# Varying a nanobody against ribosomal protein uS17

The target is the bacterial small ribosomal subunit protein uS17.

Target sequence: MTEANTETGSSATEAATAGRGRRQVKVGTVISDKMDKTVVVSVEKPVMHRLYHRMMKRSSKFVAHDENNECREGDVVSLVSSRPLSKRKRWRVQEVLQRAEG

Starting nanobody, numbered sequentially along its chain: EVQLVESGGGVVQPGGSLRLSCAASGFTADYSVDYWYRQAAGIERELIARIRLGGTTDYVDSVKGRFTISRDNSENTMYLQMNSLRAEDTGLYYCAKRLYYRDENSGESIWGQGTLVTVSS

Backbone model:
């Protein structure tokens, strides 16, 4: 049995099934961690404004599950899609990419 | 086209030291988290060290105080300094990166091929 190339441990947090290709992941900043196992993450995206033909930043807020309560306000995190854990939580925190200062 | 090339493995006596390197090329990710894993014979590959974007590090208990992960962003290279090596540290050491692409809302994991470390007694 030679399954040595399986991503054992690298996706230990959840079933990251994509394996080879890129998967949908959002990166954003935690703006609220006031709820148990739940954070609000702001994700910015450059968009082209149709009327002005200028690049603009648009931010969106996502409610995400934080199983270990490890996120703090200001942390940069990655989010992956998940089964809805509640009516509004379709995302979960995959990893804290950068800790906030302080 | 992201490639990881490990180097620095070899044979060393107990109590000795090795420094592993992992050079990355051809990537344009906005963020990355870097890892070292090891795999001993007959055991599942285990995460032993992680360094996050801001430089925060995590280690498994068995290597704390002996191993240090670091990164030189200007050279796209990360390192694992291994001190006070023991026979149980023998194994194949892999570097890995999880890459995140903001404009595409995507991420991927990239693995090196591994470098062998043998601590012979």
């Amino acid at each position: 049995m030679t399954e040595a190339n399986t991503e054992t441990g690298s996706s230990a947090t959840e079933a990251a099934t994509a394996g080879r290709g890129r998967r949908q992941v959002k990166v954003g900043t935690v703006i609220s961690d006031k709820m148990d196992k739940t954070v609000v993450v702001s994700v910015e995206k450059p968009v082209m404004h149709r009327l002005y033909h200028r690049m603009m930043k648009r931010s969106s807020k996502f409610v995400a599950h934080d199983e270990n309560n490890e996120c703090r306000e200001g942390d940069v995190v990655s989010l992956v899609s998940s089964r809805p854990l509640s009516k509004r939580k379709r995302w979960r925190v995959q990893e804290v990419l950068q800790r906030a200062e302080g | 086209e992201v490639q990881l090339v490990e180097s620095g493995g070899g044979v060393v006596q107990p109590g000795g030291s090795l420094r592993l390197s992992c050079a990355a090329s051809g990537f344009t990710a906005d963020y990355s988290v870097d890892y070292w894993y090891r795999q001993a014979a007959g055991i599942e590959r285990e995460l032993i060290a992680r360094i996050r974007l801001g430089g925060t590090t995590d280690y498994v208990d068995s290597v704390k105080g002996r191993f240090t992960i670091s990164r030189d962003n200007s050279e796209n290279t990360m390192y694992l300094q291994m001190n006070s090596l023991r026979a149980e540290d023998t194994g194949l050491y892999y570097c890995a990166k999880r890459l995140y692409y903001r404009d595409e809302n995507s991420g991927e994991s990239i693995w090196g091929q591994g470098t062998l470390v043998t601590v012979s007694s």

Every structure here, and every gain, loss or tie, is computed rather than measured.

## CDR3 and CDR2 across the target's surface

Q: The first step makes the mutation D103Y in CDR3 of the starting design, our reference. The binder's aspartate only grazes target K45 and P46. In which direction does affinity shift?

A: In neither; predicted affinity is about the same, and the reference stands. The tyrosine rests against target P46, but that contact apparently adds little.

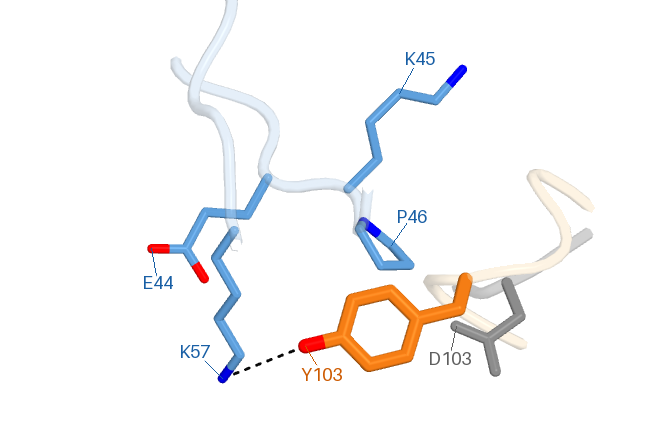
D103Y beside target K45 and P46, with the old side chain in gray, the new one in orange and target residues in blue. Throughout, dashed lines are the polar contacts of just the one model drawn; the discussion ignores those that don't recur across predictions.

Q: Binder R98, also in CDR3, lies against target Q94 and forms a salt bridge with E95. Where does R98Y belong: stronger binder, weaker binder, or no change?

A: Stronger binder, by prediction, and it becomes the reference. The tyrosine hydrogen-bonds to target S78 and Q94 and packs against them, E95 and L97. The pose shifts: binder R52 gains a salt bridge with target E95 and binder T56 reaches target R99, while binder Y31 and Y100 lose target V27 and S78, respectively. A long, charged arginine may fit poorly here, especially when other binder arginines can pair with E95.

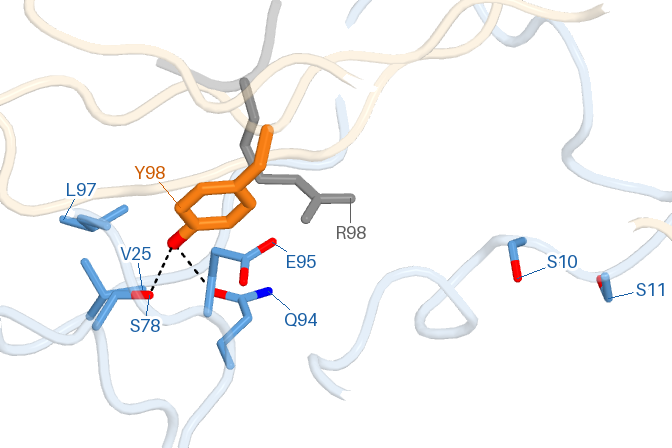
R98Y among target S78, Q94, E95 and L97.

Q: Binder Y98 now spans target S78, Q94, E95 and L97. What happens to binding with Y98I?

A: It is predicted to deteriorate, so tyrosine stays. The pose moves, and isoleucine touches only target Q94. Its side chain branches right beside the backbone, and may be awkward to accommodate while offering no hydrogen bond in return.

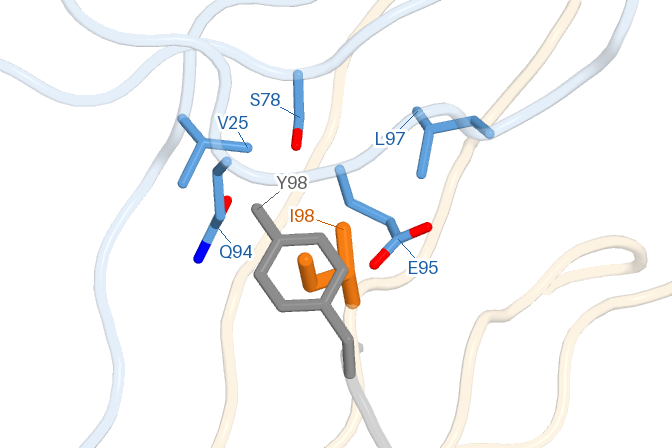
Y98I with target S78, Q94, E95 and L97.

Q: In CDR2, binder L53 shares a backbone hydrogen bond with target L97 and leans on L97 and Q98. What affinity change is expected for L53S?

A: An increase is expected, and L53S joins the reference. Serine keeps the backbone bond and the Q98 contact, and in the adjusted pose binder Y31 settles against target V76, L97 and Q98. The smaller side chain plausibly lets the neighboring CDR1 sit closer.

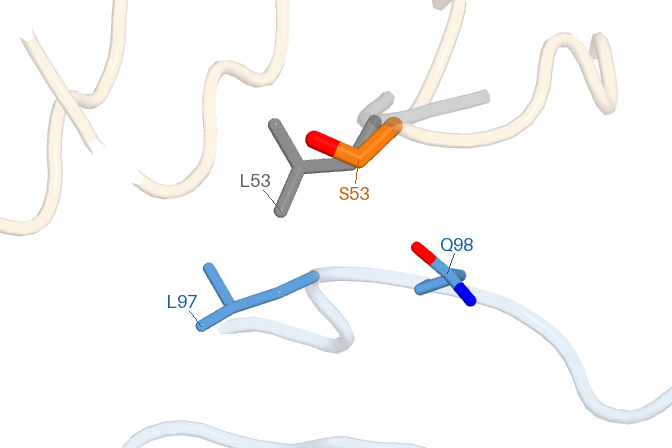
L53S next to target L97 and Q98.

Q: Back in CDR3, binder Y100 covers target V25 and V27. Which way does Y100R move affinity?

A: Sharply downward, in the prediction, and Y100 is kept. The variant has no reliable docked arrangement, so its contacts cannot be read. A likely cause is the cost of putting a charge against nonpolar valines.

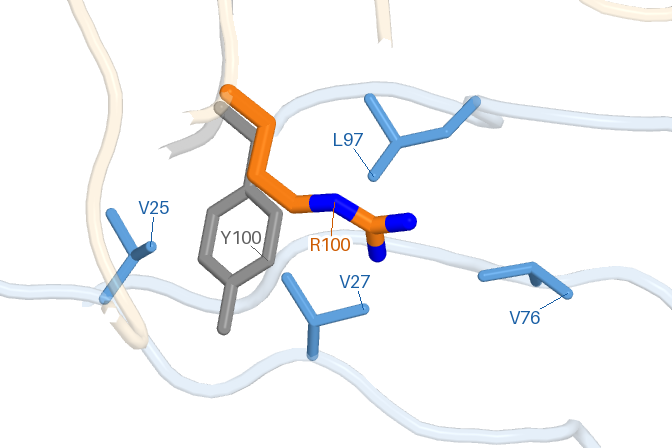
Y100R, overlaid on the reference pose, near target V25, V27, V76 and L97.

Q: In the current reference, binder Y98 contacts target S78, Q94 and L97, with a hydrogen bond to Q94. Is Y98V a stronger binder, a weaker one, or unchanged?

A: It is modelled as weaker and is set aside. Valine makes no lasting contact with the target. Binder Y100 takes up target S78, Q94 and L97 in a shifted pose, but binder Y35 no longer packs against target E95. Valine branches at the beta carbon as isoleucine does, which suggests that this shape suits the position poorly.

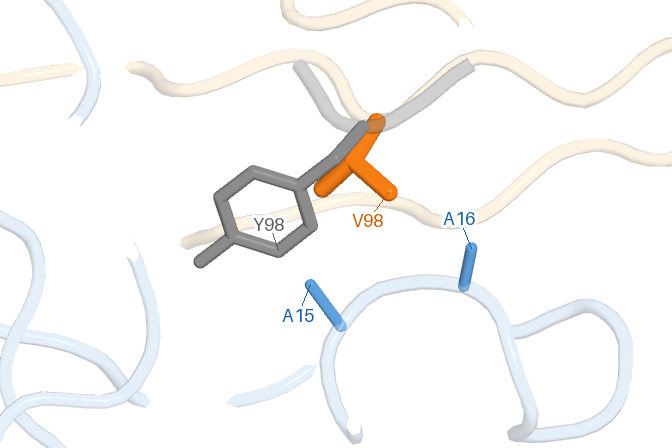
Y98V, with the previous binder overlaid on the new pose, and target A15 and A16.

## The edges of the interface

Q: Binder S109, late in CDR3, rests on target A15. How does binding respond to S109F?

A: Predicted binding stays level, and serine remains. The pose shifts and the phenylalanine reaches target A18 and Q94, perhaps without burying enough of its ring to matter.

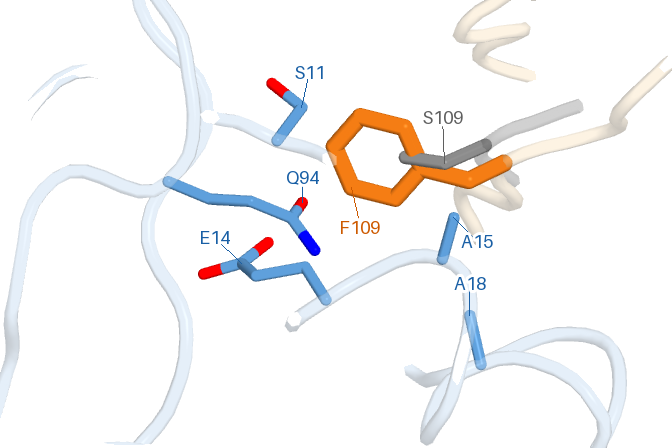
S109F near target A15, A18 and Q94.

Q: Binder T56, in CDR2, sits against target R99. What change in affinity should we expect from T56Y?

A: None to speak of is computed, so the reference holds. Tyrosine keeps target R99, touches G102 and hydrogen-bonds to R72. Contacts around the end of the target chain may be too exposed or mobile to be worth much.

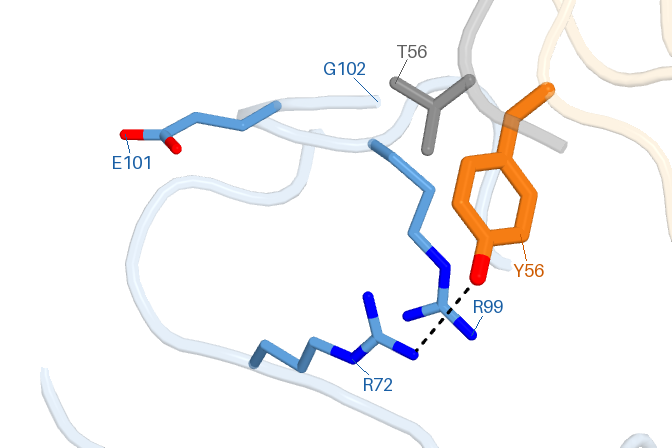
T56Y with target R72, R99 and G102.

Q: Binder E108, in CDR3, lies along target R22 and forms a salt bridge with it. Does E108D push affinity up or down?

A: Neither; modelled affinity is about the same, and E108 stays. Aspartate keeps both interactions and adds a hydrogen bond to the backbone of target R22, which binder S106 also touches as the pose adjusts. The negative charge seems to serve at either length.

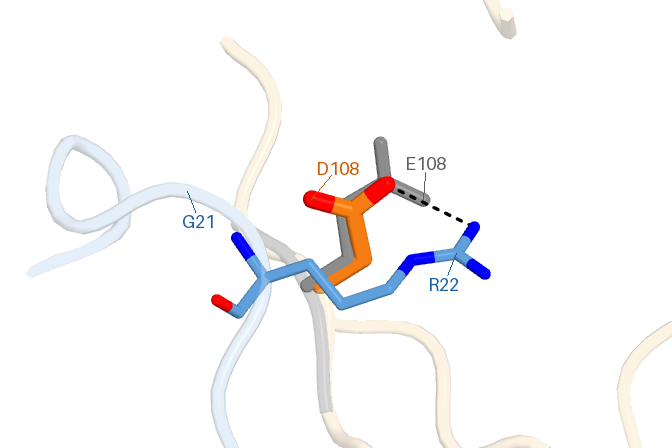
E108D, with the previous binder overlaid on the new pose, beside target G21 and R22.

## Around the paired backbones

Q: This step returns to binder Y98, with its hydrogen bond to target Q94 and its packing against S78, Q94 and L97. Which bin takes Y98G: stronger, weaker, or no change?

A: No change is predicted, and the reference keeps tyrosine. Glycine has no persistent target contact, but the pose shifts so that binder Y100 meets target S78 and L97, and binder D103 meets target P46. The ring is therefore dispensable. Glycine's flexibility may permit a compensation that valine and isoleucine hinder, though the contacts alone do not settle this.

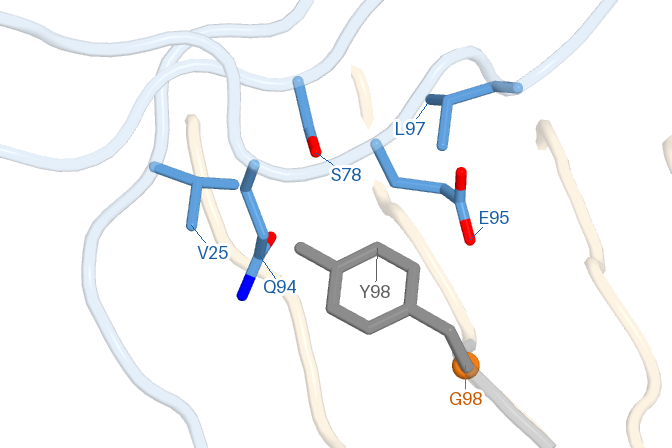
Y98G among target S78, Q94, E95 and L97.

Q: Binder G107, in CDR3, pairs its backbone with that of target R23. What happens to binding when the nanobody carries G107A?

A: Binding is predicted to improve, and the mutation is carried forward. The backbone hydrogen bond survives, alanine meets target V25, and binder Y98 regains target E95 as the pose shifts. The added methyl group probably fills a small nonpolar gap, and it may also steady the loop.

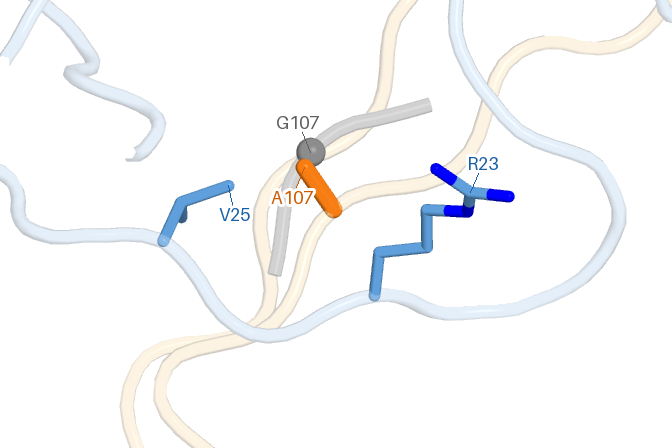
G107A beside target R23 and V25.

Q: Binder G54, in CDR2, just brushes target Q98. What is the expected affinity change for G54A?

A: A predicted decrease, so glycine stays. Alanine only skims target L97, and the pose moves. Binder Y35 loses its packing with target E95, binder R52 its packing with target R99, and binder E104 its backbone hydrogen bond to target Q24. This loop may need a backbone shape that glycine adopts more easily.

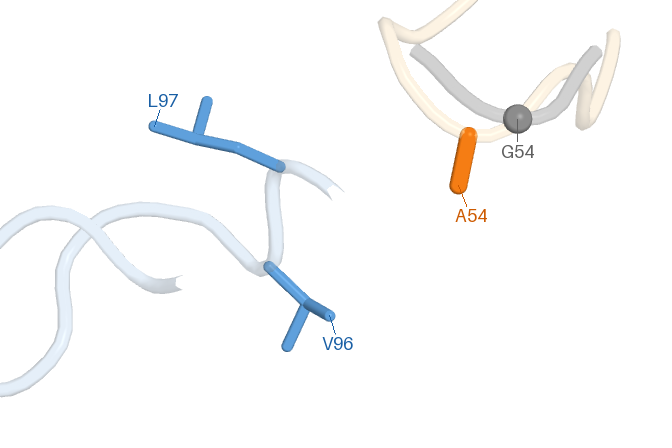
G54A, with the previous binder overlaid on the new pose, near target V96 and L97.

Q: Binder N105, in CDR3, hydrogen-bonds to target V25, backbone to backbone. In which direction does N105Y take affinity?

A: In neither, according to the calculation, and N105 is retained. The pose shifts but the same bond persists. Because the contact runs through the main chain, the side chain probably matters little.

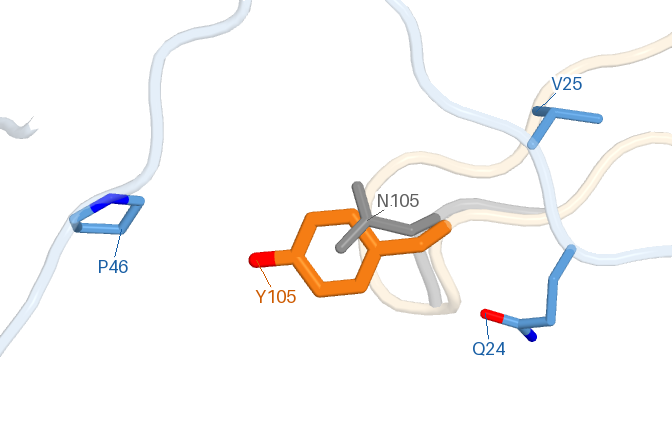
N105Y with target Q24, V25 and P46.

## CDR1 and the end of CDR3

Q: Binder V33, in CDR1, nestles against target E95 and L97. Does V33K give a stronger binder, a weaker binder, or no change?

A: A far weaker binder is predicted, and valine stays. Lysine does form a salt bridge with target E95, but gives up L97. In the altered pose, binder Y35 loses its hydrogen bond and packing with target E95, and binder Y31 loses target Q98. New contacts from binder S53 to target L97, and from binder Y100 to target S78 and E95, do not make up for it. Lysine seems to crowd a glutamate that already has good partners.

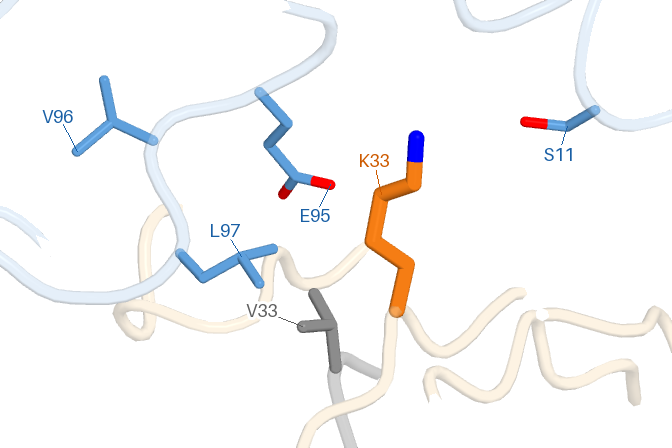
V33K near target E95, V96 and L97.

Q: Binder S109 now makes only glancing contact with target T17, A18 and G19. What does S109Y do to binding?

A: Computed binding stays level, and the reference is unchanged. The pose moves, yet tyrosine scarcely reaches target A15 and Q94. As with phenylalanine, a ring appears to find no real pocket here.

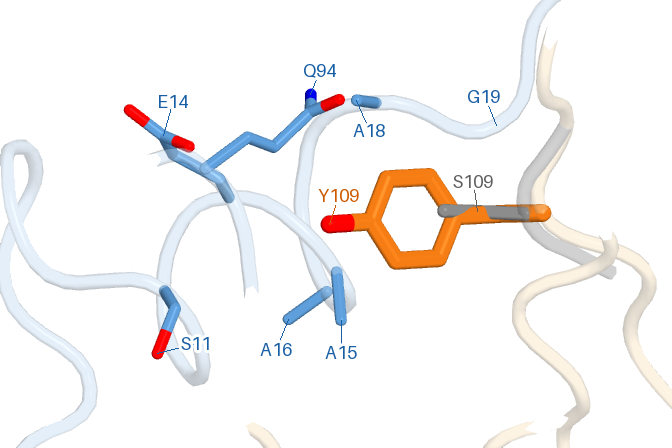
S109Y near target A15, A18, G19 and Q94.

Q: Binder Y31, in CDR1, lies across target V76, L97 and Q98. What affinity change do we expect for Y31L?

A: The prediction shows little or none, and Y31 stays. Leucine keeps only target L97, which suggests that nonpolar contact with that residue is enough.

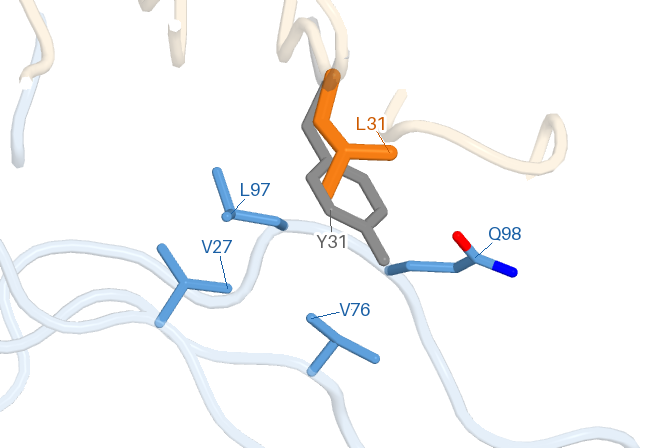
Y31L with target V27, V76, L97 and Q98.

Q: Y31F removes just the hydroxyl from that same binder ring on target V76, L97 and Q98. Does affinity go up or down?

A: Neither; predicted affinity holds, and tyrosine is retained. Phenylalanine preserves the same packing, so the hydroxyl seems unnecessary. Elsewhere, binder D58 comes near the similarly charged target E70, without an evident net cost.

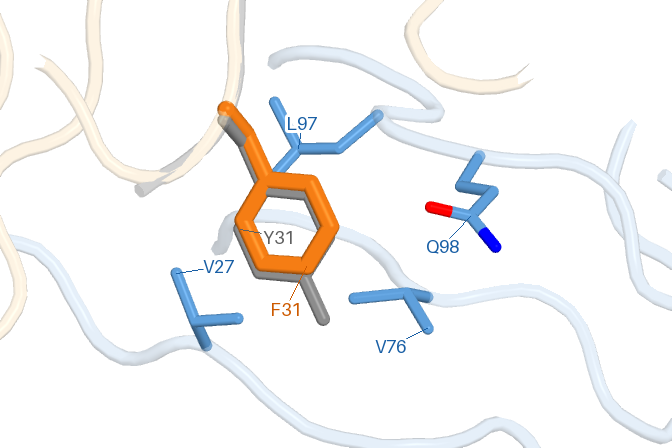
Y31F with target V27, V76, L97 and Q98.

## The whole interface

The best design of the series carries L53S/R98Y/G107A. It is predicted to bind far better than the start, with moderate confidence in the modelled interface.

Final sequence: EVQLVESGGGVVQPGGSLRLSCAASGFTADYSVDYWYRQAAGIERELIARIRSGGTTDYVDSVKGRFTISRDNSENTMYLQMNSLRAEDTGLYYCAKYLYYRDENSAESIWGQGTLVTVSS

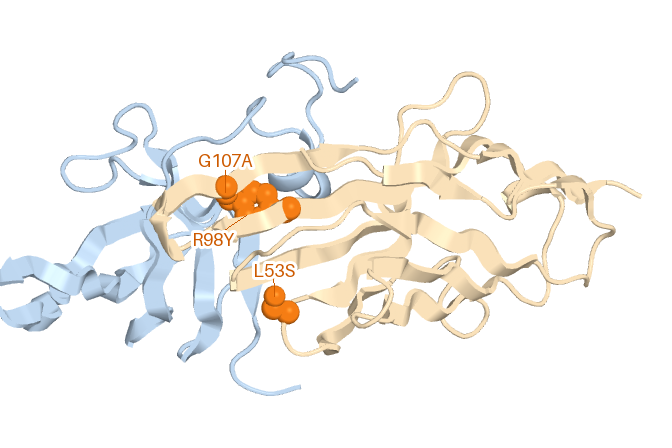
The final complex, with the target in pale blue, the binder in pale orange and the side chains of L53S/R98Y/G107A as orange spheres.

The predictions favor a binder that holds two stretches of uS17. Along target R22 to V27, binder N105 and A107 pair with the backbone, and acidic residues at binder 104 and 108 meet target R22, with either aspartate or glutamate serving at 108. The target's valines favor nonpolar cover, supplied by alanine at binder 107 and the aromatic ring at 100.

Along target Q94 to R99, E95 is surrounded by binder Y35, R50 and R52. Target L97 takes a compact valine at binder 33, an aromatic residue or leucine at 31, and a backbone bond from 53, where serine does better than leucine. At binder 98, tyrosine is favored over arginine, although glycine does about as well.

The predictions argue against arginine at binder 100, lysine at 33, beta-branched residues at 98 and even a methyl group at 54. They offer no clear reward for aromatic side chains at binder 56, 103, 105 or 109, even where these add contacts.